Side-chain changes in a nanobody designed against an L,D-TPase domain protein

The starting design was a 115-residue nanobody, modelled with all three CDRs against a loop-rich surface of an L,D-TPase catalytic domain-containing protein from Verrucomicrobiales. All structures and binding effects were computed rather than measured. Residues are numbered sequentially along each chain, not by an antibody scheme.

Target: MPSKLIFCLLLPLCLASCQGLRKKPAAFEHPRWHIDEERCAAAKPGKVRLDISLASQTAQLLDEDSCVLVEMDVSPGLPGHETPTGEFQVKEKLPLKRSNLYGQYVRPGTGEVVVSRTWEHEGPKPEGTEYLGIAMPFWLRLTDDGVGVHVGGFERGRCTSHGCIRCPEKPQQQCWELCRPGVRVSVHRAAHPVPSRLQERVSAQ

Starting design: QLQLVESGGGLVQAGGSMRLSCAASRNIRRYAVGWHRQAPGKQRELVAKIHGTDIFYADSVKGRFTISRDNTKNTVYLQMNSLKVEDTAVYYCAASTKTDDKTYWGQGTQVTVSS

Structure prediction before any mutation:
């Protein structure tokens, strides 16, 4: 492990050993991730694959030698809206996709939000406004019915979407930069074939 | 292409009940599905819509109409109770996803509420 990461990990352990604290407040469980910067820089775009384990709620971007380039916690679909399993290919790659279903009505030029939740708005679009869909940055489409991989907020270990895989921004940007249409994406309910090492590495940049 | 077929319309007396069905040609689990209606001489208006657990009703039908889905049958329903003459319209089913900019429409089913 890099010496800087080892040093950062020791600080939380020191806090956890304080005898004066009976009970720590519940903390938000932030997504974990790791980027092998050197291997990512050497990788050829499109010569990668993405392996998503719904069992561990993690994704691995792998090169042709099955070396892990990026590993990250992810958030899949809610119960009743499970992320589909199977073998997919990246169908579409966009730096930003916006939702057609959920968004705001805003005034052009100023950005004033006139209606903050258009799903709940009855009646016509307010005069002088435009629809602005909720952002899905670093979009990778898996299915024609709208399942993809993109940046989105979540607490680690929670299923939060209507089927998409939500990812932390920095690792997802790296995956997006190396992916091309046709890149294989495996989504499954088993452990990763290449064991996860996120519990030994923490990067919160 | 997704195809939608409405059924269940017809003639009903005011105060009665009717159930509309929107059958889809394939899995619509991830689609937002809405019921719209168009009365003679009026513009088409949204009546109800469903996407996952998110449900919306127009004020004119709240408490009287219930939208539901059965994903095993690829079908969305509109249960219409306490029907009024003002509910007379052609009812259309529509479906879209959050990432597909195309909306799919059925051909409509006539609902006539007699006094």
């Amino acid at each position: 492990m890099p010496s800087k990461l080892i040093f950062c990990l020791l600080l939380p352990l020191c806090l956890a050993s304080c005898q004066g604290l009976r009970k720590k407040p519940a903390a938000f469980e932030h997504p974990r991730w790791h980027i092998d910067e050197e291997r990512c820089a050497a990788a050829k775009p499109g010569k990668v694959r993405l392996d998503i384990s719904l069992a561990s709620q993690t994704a691995q971007l792998l090169d042709e030698d099955s070396c892990v380039l990026v590993e990250m916690d992810v958030s899949p679909g809610l119960p009743g809206h499970e992320t589909p399993t199977g073998e997919f290919q990246v169908k579409e790659k966009l730096p930003l996709k916006r939702s057609n279903l959920y968004g705001q009505y805003v005034r052009p030029g100023t950005g004033e939000v006139v209606v903050s939740r258009t799903w709940e708005h009855e009646g016509p679009k307010p005069e002088g406004t435009e629809y602005l869909g909720i952002a899905m940055p670093f979009w990778l489409r898996l299915t024609d019915d709208g399942v993809g991989v993109h940046v989105g907020g979540f607490e680690r270990g929670r299923c939060t979407s209507h089927g998409c895989i939500r990812c932390p921004e920095k690792p997802q940007q790296q995956c997006w930069e190396l992916c091309r249409p046709g890149v294989r994406v495996s989504v499954h309910r088993a452990a990763h074939p290449v064991p996860s090492r996120l519990q030994e590495r923490v990067s919160a940049q | 292409q997704l195809q939608l077929v409405e059924s269940g319309g017809g003639l009903v007396q005011a105060g009665g009940s009717m159930r509309l069905s929107c059958a889809a040609s394939r899995n619509i689990r991830r689609y937002a599905v809405g019921w719209h209606r168009q009365a003679p001489g009026k513009q088409r208006e949204l009546v109800a819509k469903i996407h996952g657990t998110d449900i919306f009703y127009a004020d004119s039908v709240k408490g009287r109409f219930t939208i539901s889905r059965d994903n095993t049958k690829n079908t969305v329903y509109l249960q219409m109770n306490s029907l009024k003459v003002e509910d007379t319209a052609v009812y259309y089913c529509a479906a879209s996803t959050k990432t597909d900019d195309k909306t799919y429409w059925g051909q409509g089913t006539q609902v006539t509420v007699s006094s």

CDR1 met an acidic patch, pairing R29 with target E82 and R30 with target D145. CDR2 gathered K49, H51 and D54 around target W119, while CDR3 formed backbone hydrogen bonds with target N100.

Trial 1 made K98->P in CDR3, where the lysine hydrogen-bonded through its backbone to target N100 and touched target L101. The variant was predicted to keep roughly the same affinity and was not carried forward. Proline retained the backbone-to-backbone bond and the L101 contact, suggesting that the lysine's charge mattered little.

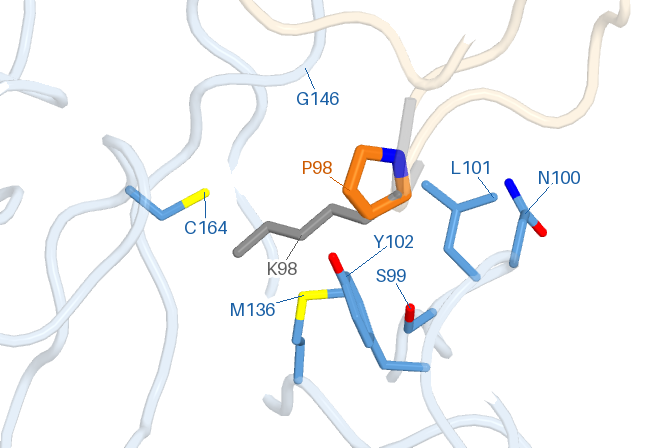
K98->P beside target N100, L101 and Y102, with the old side chain gray, the new one orange and target residues blue. Only one of the repeated predictions is pictured each time, with dashes for its possible hydrogen bonds; the text follows the consensus of the predictions, so the two can differ.

Trial 2 combined K49->D + T53->R in CDR2. K49 lay against target W119 and hydrogen-bonded to its backbone, while T53 grazed target H81. The model suggested that the pair left affinity far lower than before. No reliable pose emerged. A short carboxylate could not replace lysine as a hydrogen-bond donor, although the arginine may also have interfered.

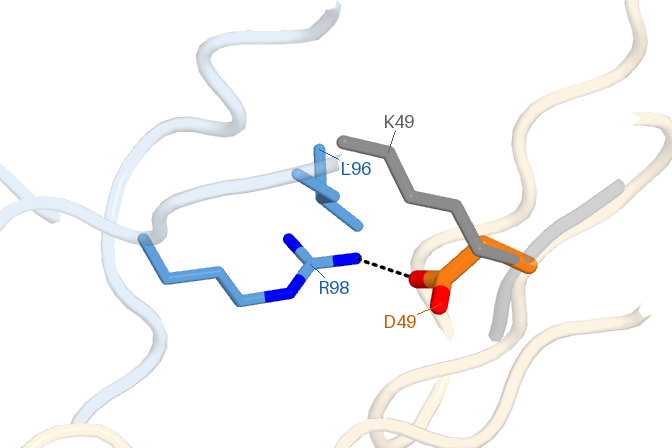
K49->D, with the old binder laid onto the new pose and target L96 and R98 drawn.

Trial 3 made R30->Y + H51->F + T99->Y, one change in each CDR. R30 paired with target D145, H51 hydrogen-bonded to target Y102, and T99 bonded to target R141 while nestling against target K97, W139 and G146. Applied to the starting design, the set strongly disfavored predicted binding. The binder could not be placed with confidence, perhaps because three aromatic rings fitted poorly where polar groups had been.

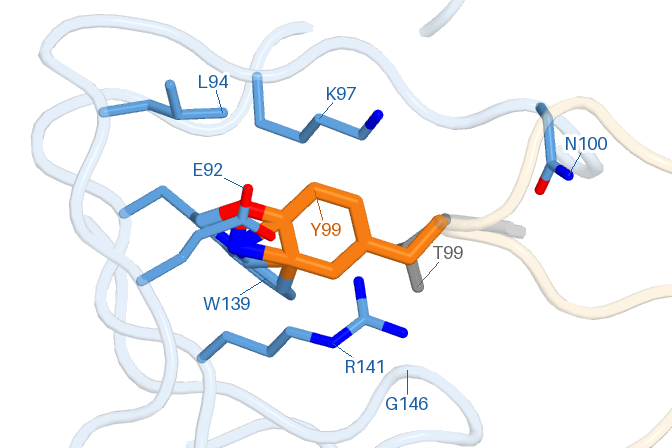
T99->Y among target K97, W139, R141 and G146.

Trial 4 tested H51->V alone. Besides bonding to target Y102, the histidine touched target L101, W119 and H162. What the change produced was much weaker predicted binding. The pose became uncertain, plausibly because valine had neither the reach to fill this largely aromatic site nor a group to bond with the tyrosine.

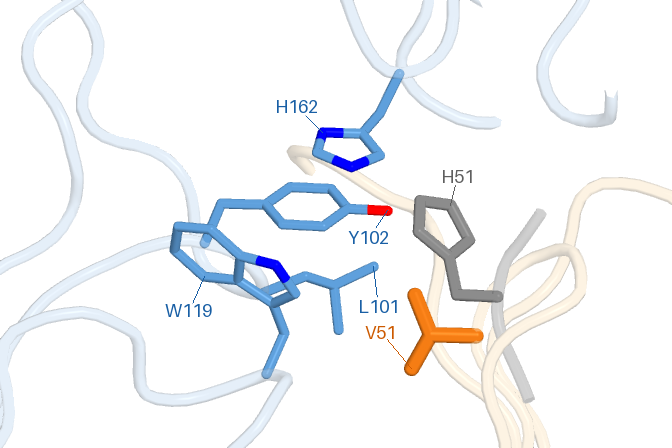
H51->V among target L101, Y102, W119 and H162.

Trial 5 made K98->L, replacing the CDR3 lysine beside target N100 and L101. The variant gained predicted affinity and became the best design so far. Leucine kept the backbone-to-backbone bond to target N100 and touched target Y102 as well as L101, so a branched hydrocarbon probably suited this nonpolar patch better.

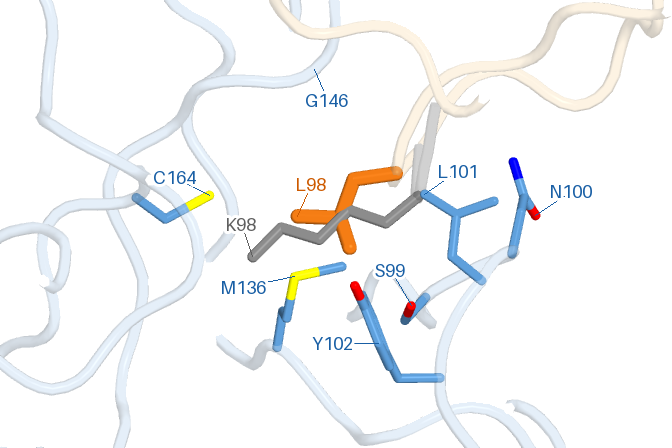
K98->L beside target N100, L101 and Y102.

Trial 6 added R30->F + T53->G + D100->G to that design. R30 contacted target P84 and D145, T53 brushed target P79 through H81, and the backbone of D100 bonded to target N100. The model put affinity far lower than before and offered no dependable pose. The lost salt bridge or loops loosened by glycine could have been responsible.

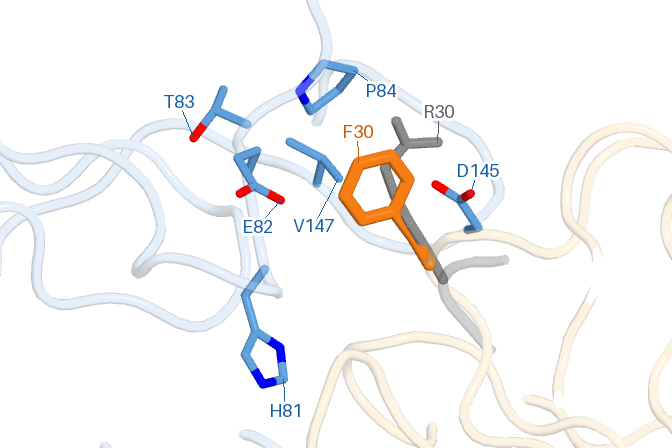
R30->F near target P84, D145 and V147.

Trial 7 made R30->I alone, removing the CDR1 arginine that touched target P84 and paired with target D145. Applied to the best design so far, it disfavored predicted binding. Isoleucine rested against target D145 and V147, and binder H51, T97 and L98 gained hydrogen bonds, but these apparently did not repay the lost charge pair.

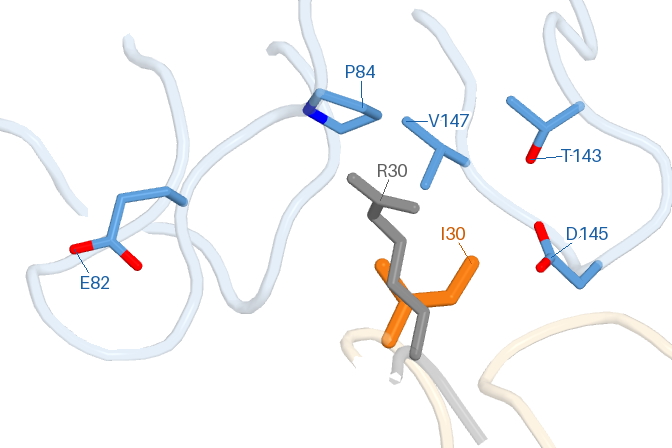
R30->I near target P84, D145 and V147.

Trial 8 combined R30->K + L98->N, altering the partner of target D145 and the leucine lying on target L101 and Y102. The pair produced much weaker computed binding, with no trustworthy pose. Lysine preserved the charge but not arginine's geometry, and asparagine brought a polar amide to a nonpolar patch, so either might have contributed.

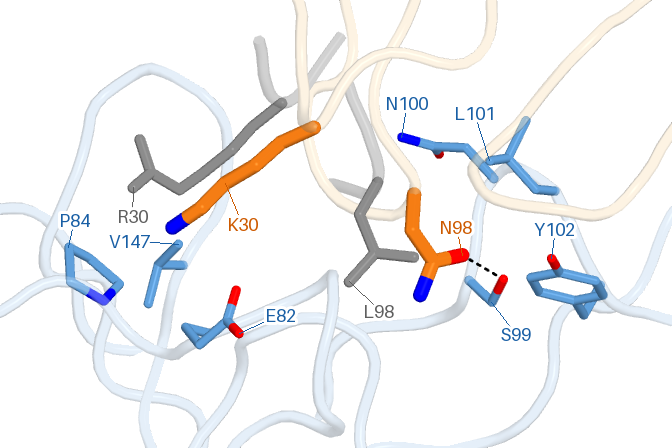
R30->K + L98->N with target E82, P84, L101 and Y102.

Trial 9 made T53->P + D101->S. T53 skimmed target P79 through H81, and D101 in CDR3 formed a salt bridge with target K97. The variant lost a great deal of predicted affinity. Proline settled against target G80 and H81, serine only grazed target N100, and binder A32 and K49 lost hold of target W119. The missing salt bridge and a reshaped CDR2 were both plausible causes.

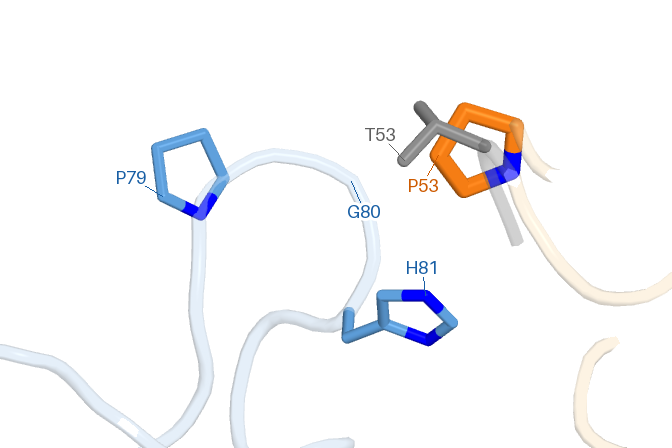
T53->P beside target P79, G80 and H81.

Trial 10 brought together R30->F + D54->R + L98->D. R30 paired with target D145, D54 hydrogen-bonded to target Y102 and H162, and L98 covered target L101 and Y102. The model suggested that affinity fell far below its previous level. Without a credible pose the cause remained open, though reversing a charge in CDR2 or burying one in CDR3 could have been costly.

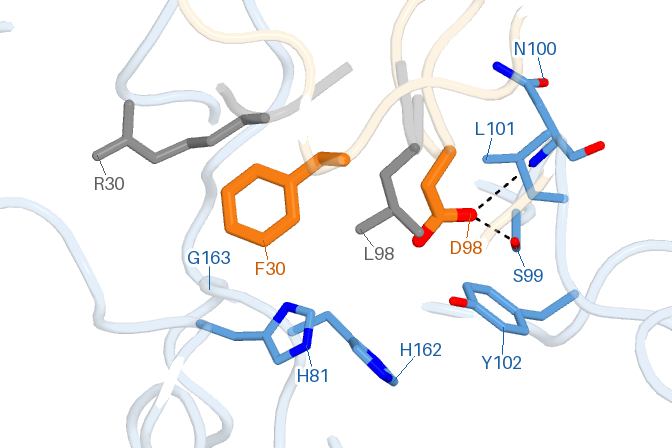
R30->F + L98->D with target H81, L101, Y102 and H162.

Trial 11 tested T99->F in CDR3. The threonine sat among target K97, M136, W139 and G146 and hydrogen-bonded to target R141. In the best design so far, this change was predicted to disfavor binding heavily. No pose was well supported. The site probably lacked room for a ring, consistent with the earlier variant carrying tyrosine there.

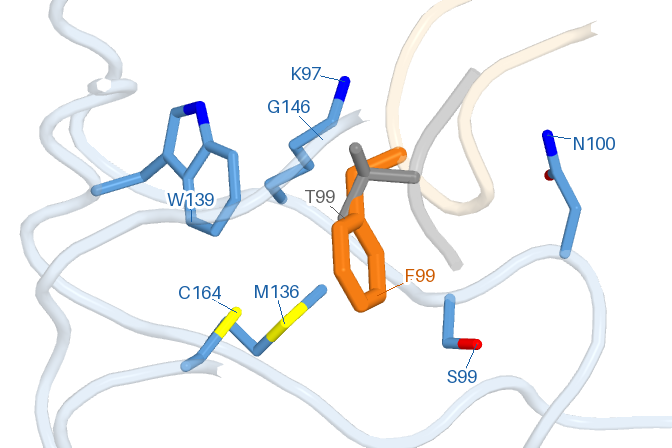
T99->F among target K97, M136, W139 and G146.

Trial 12 made R30->I + F56->M + D100->L. R30 paired with target D145, F56 in CDR2 lay along target E120 through E122, and the D100 backbone bonded to target N100. What the set produced was tighter predicted binding, and all three changes were carried forward. Isoleucine touched target D145 and V147, methionine touched target E120 and E122, and leucine kept the backbone bond while reaching target D145. Because R30->I alone had hurt the same parent, the gain evidently required one or both of its companions. Removing a negative charge near target D145 was one possible explanation.

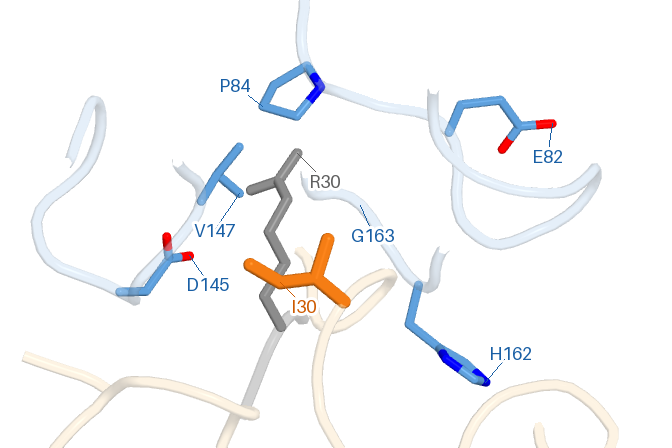
R30->I near target D145, V147 and H162.

Trial 13 made Y31->N in CDR1, where the tyrosine leaned on target D145. The variant suffered a large loss of predicted affinity and could not be positioned reliably. That contact hardly explained so large an effect, and the ring may also have supported the loop's shape.

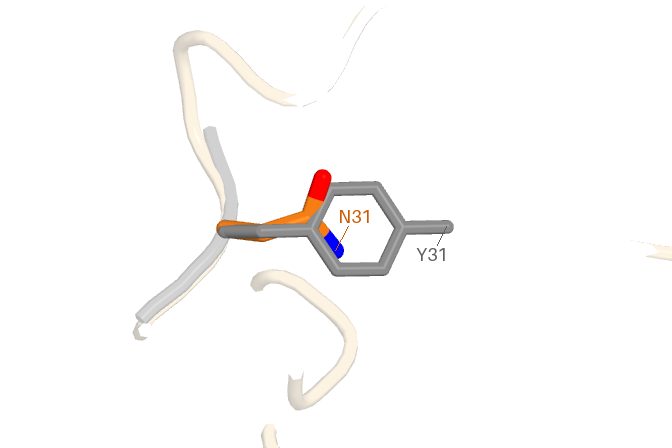
Y31->N, with the old binder laid onto the new pose.

Trial 14 combined R29->S + L98->P. R29 lay along target G80 and H81 and formed a salt bridge with target E82, while L98 covered target L101 and Y102. The model suggested that the pair left affinity higher than before, making this the best design so far. Serine made only glancing contact, proline preserved the nonpolar contacts and the backbone-to-backbone bond to target N100, and binder I30 shifted from target V147 to H162. Proline may have stiffened CDR3, but it had been neutral against lysine earlier, and neither change could be credited alone.

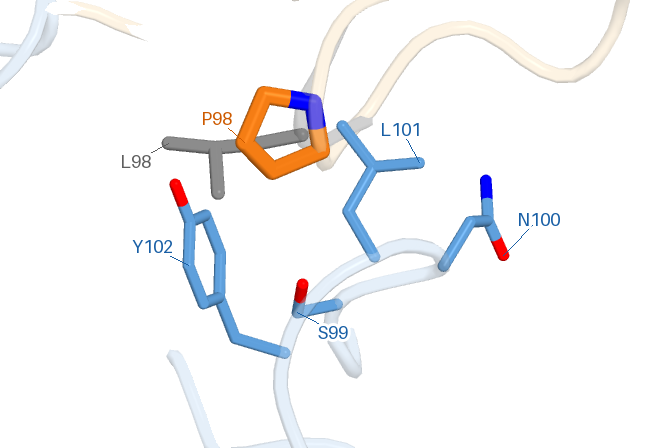
L98->P beside target S99, N100, L101 and Y102.

Trial 15 made S29->I + M56->F + L100->D. S29 brushed target G80 through E82, M56 touched target E122, and L100 contacted target N100 and D145. Applied to the best design so far, the set strongly disfavored computed binding. Isoleucine engaged target G80 and H81, phenylalanine reached target E120, and aspartate kept leucine's contacts, while binder I30 lost target H162 and binder N71 lost its bond to target G80. Repulsion between the aspartate and target D145 was plausible, as was a displaced CDR1.

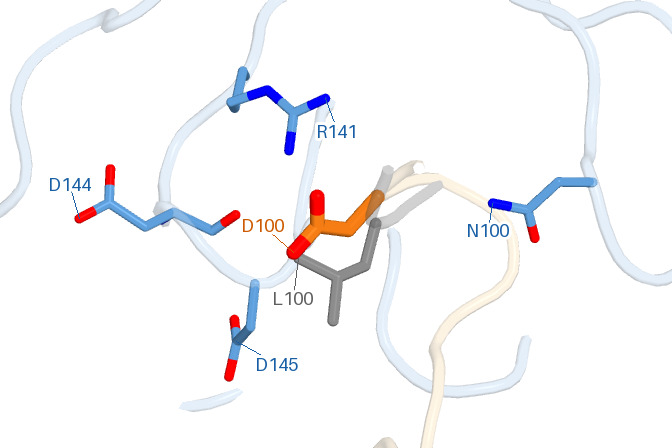
L100->D near target N100, R141, D144 and D145.

Trial 16 introduced R26->H + Y31->H + I55->L. In CDR1, R26 formed a salt bridge with target D145 and Y31 leaned on the same residue, while I55 in CDR2 grazed target W119. The result was much weaker predicted binding. Binder H26 had no stable contact, whereas H31 and L55 touched what their predecessors had, and binder D101 lost a hydrogen bond to target N100. The broken salt bridge seemed the likeliest cause, though it was not isolated.

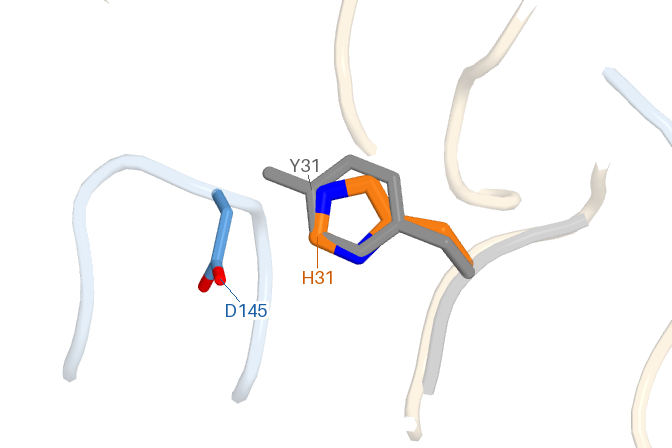
Y31->H beside target D145.

Trial 17 tested K49->I, replacing the CDR2 lysine that lay against target W119 and bonded to its backbone. The variant lost substantial predicted affinity. Isoleucine found no lasting contact, and binder A32 and H51 also parted from target W119, although binder K62 gained a salt bridge with target E122. Together with the earlier aspartate variant, this suggested that lysine's length and amine helped anchor the tryptophan.

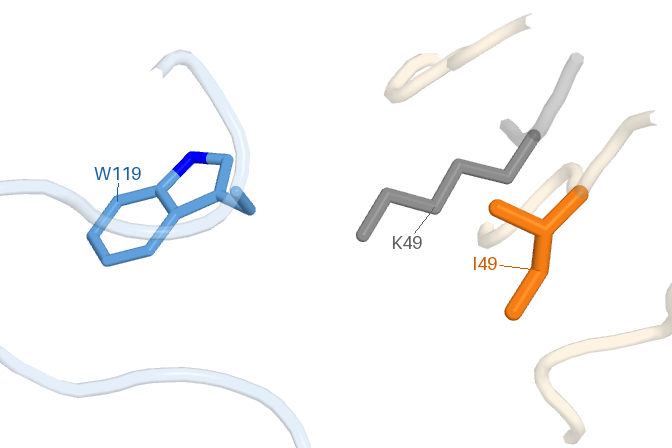
K49->I beside target W119.

The best design overall came from trial 14. It carried R29->S + R30->I + F56->M + K98->P + D100->L, had a confidently modelled interface, and was predicted to bind far better than the start.

Final design: QLQLVESGGGLVQAGGSMRLSCAASRNISIYAVGWHRQAPGKQRELVAKIHGTDIMYADSVKGRFTISRDNTKNTVYLQMNSLKVEDTAVYYCAASTPTLDKTYWGQGTQVTVSS

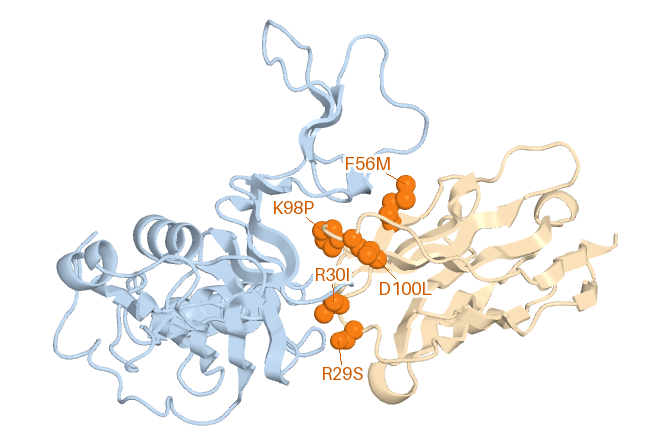
The final complex, with the target pale blue, the binder pale orange and side chains that differ from the start as orange spheres.

The predictions favored a binder that held target W119 and Y102 through a long hydrogen-bond donor at position 49 and a polar ring at 51, probably helped by D54. In CDR3 they favored leucine or proline at 98 against target L101 and Y102, a small threonine at 99, and intact backbone bonds to target N100. Around target D145, the preferred design kept binder R26 and Y31 and placed leucine rather than an acid at 100, while binder D101 paired with target K97. Binder S29, I30, M56 and L100 were favored only in combination. The clearest changes to avoid were aliphatic replacements at 49 or 51, an aromatic ring at 99, a small polar residue at 31, and removal of R30 without compensating changes.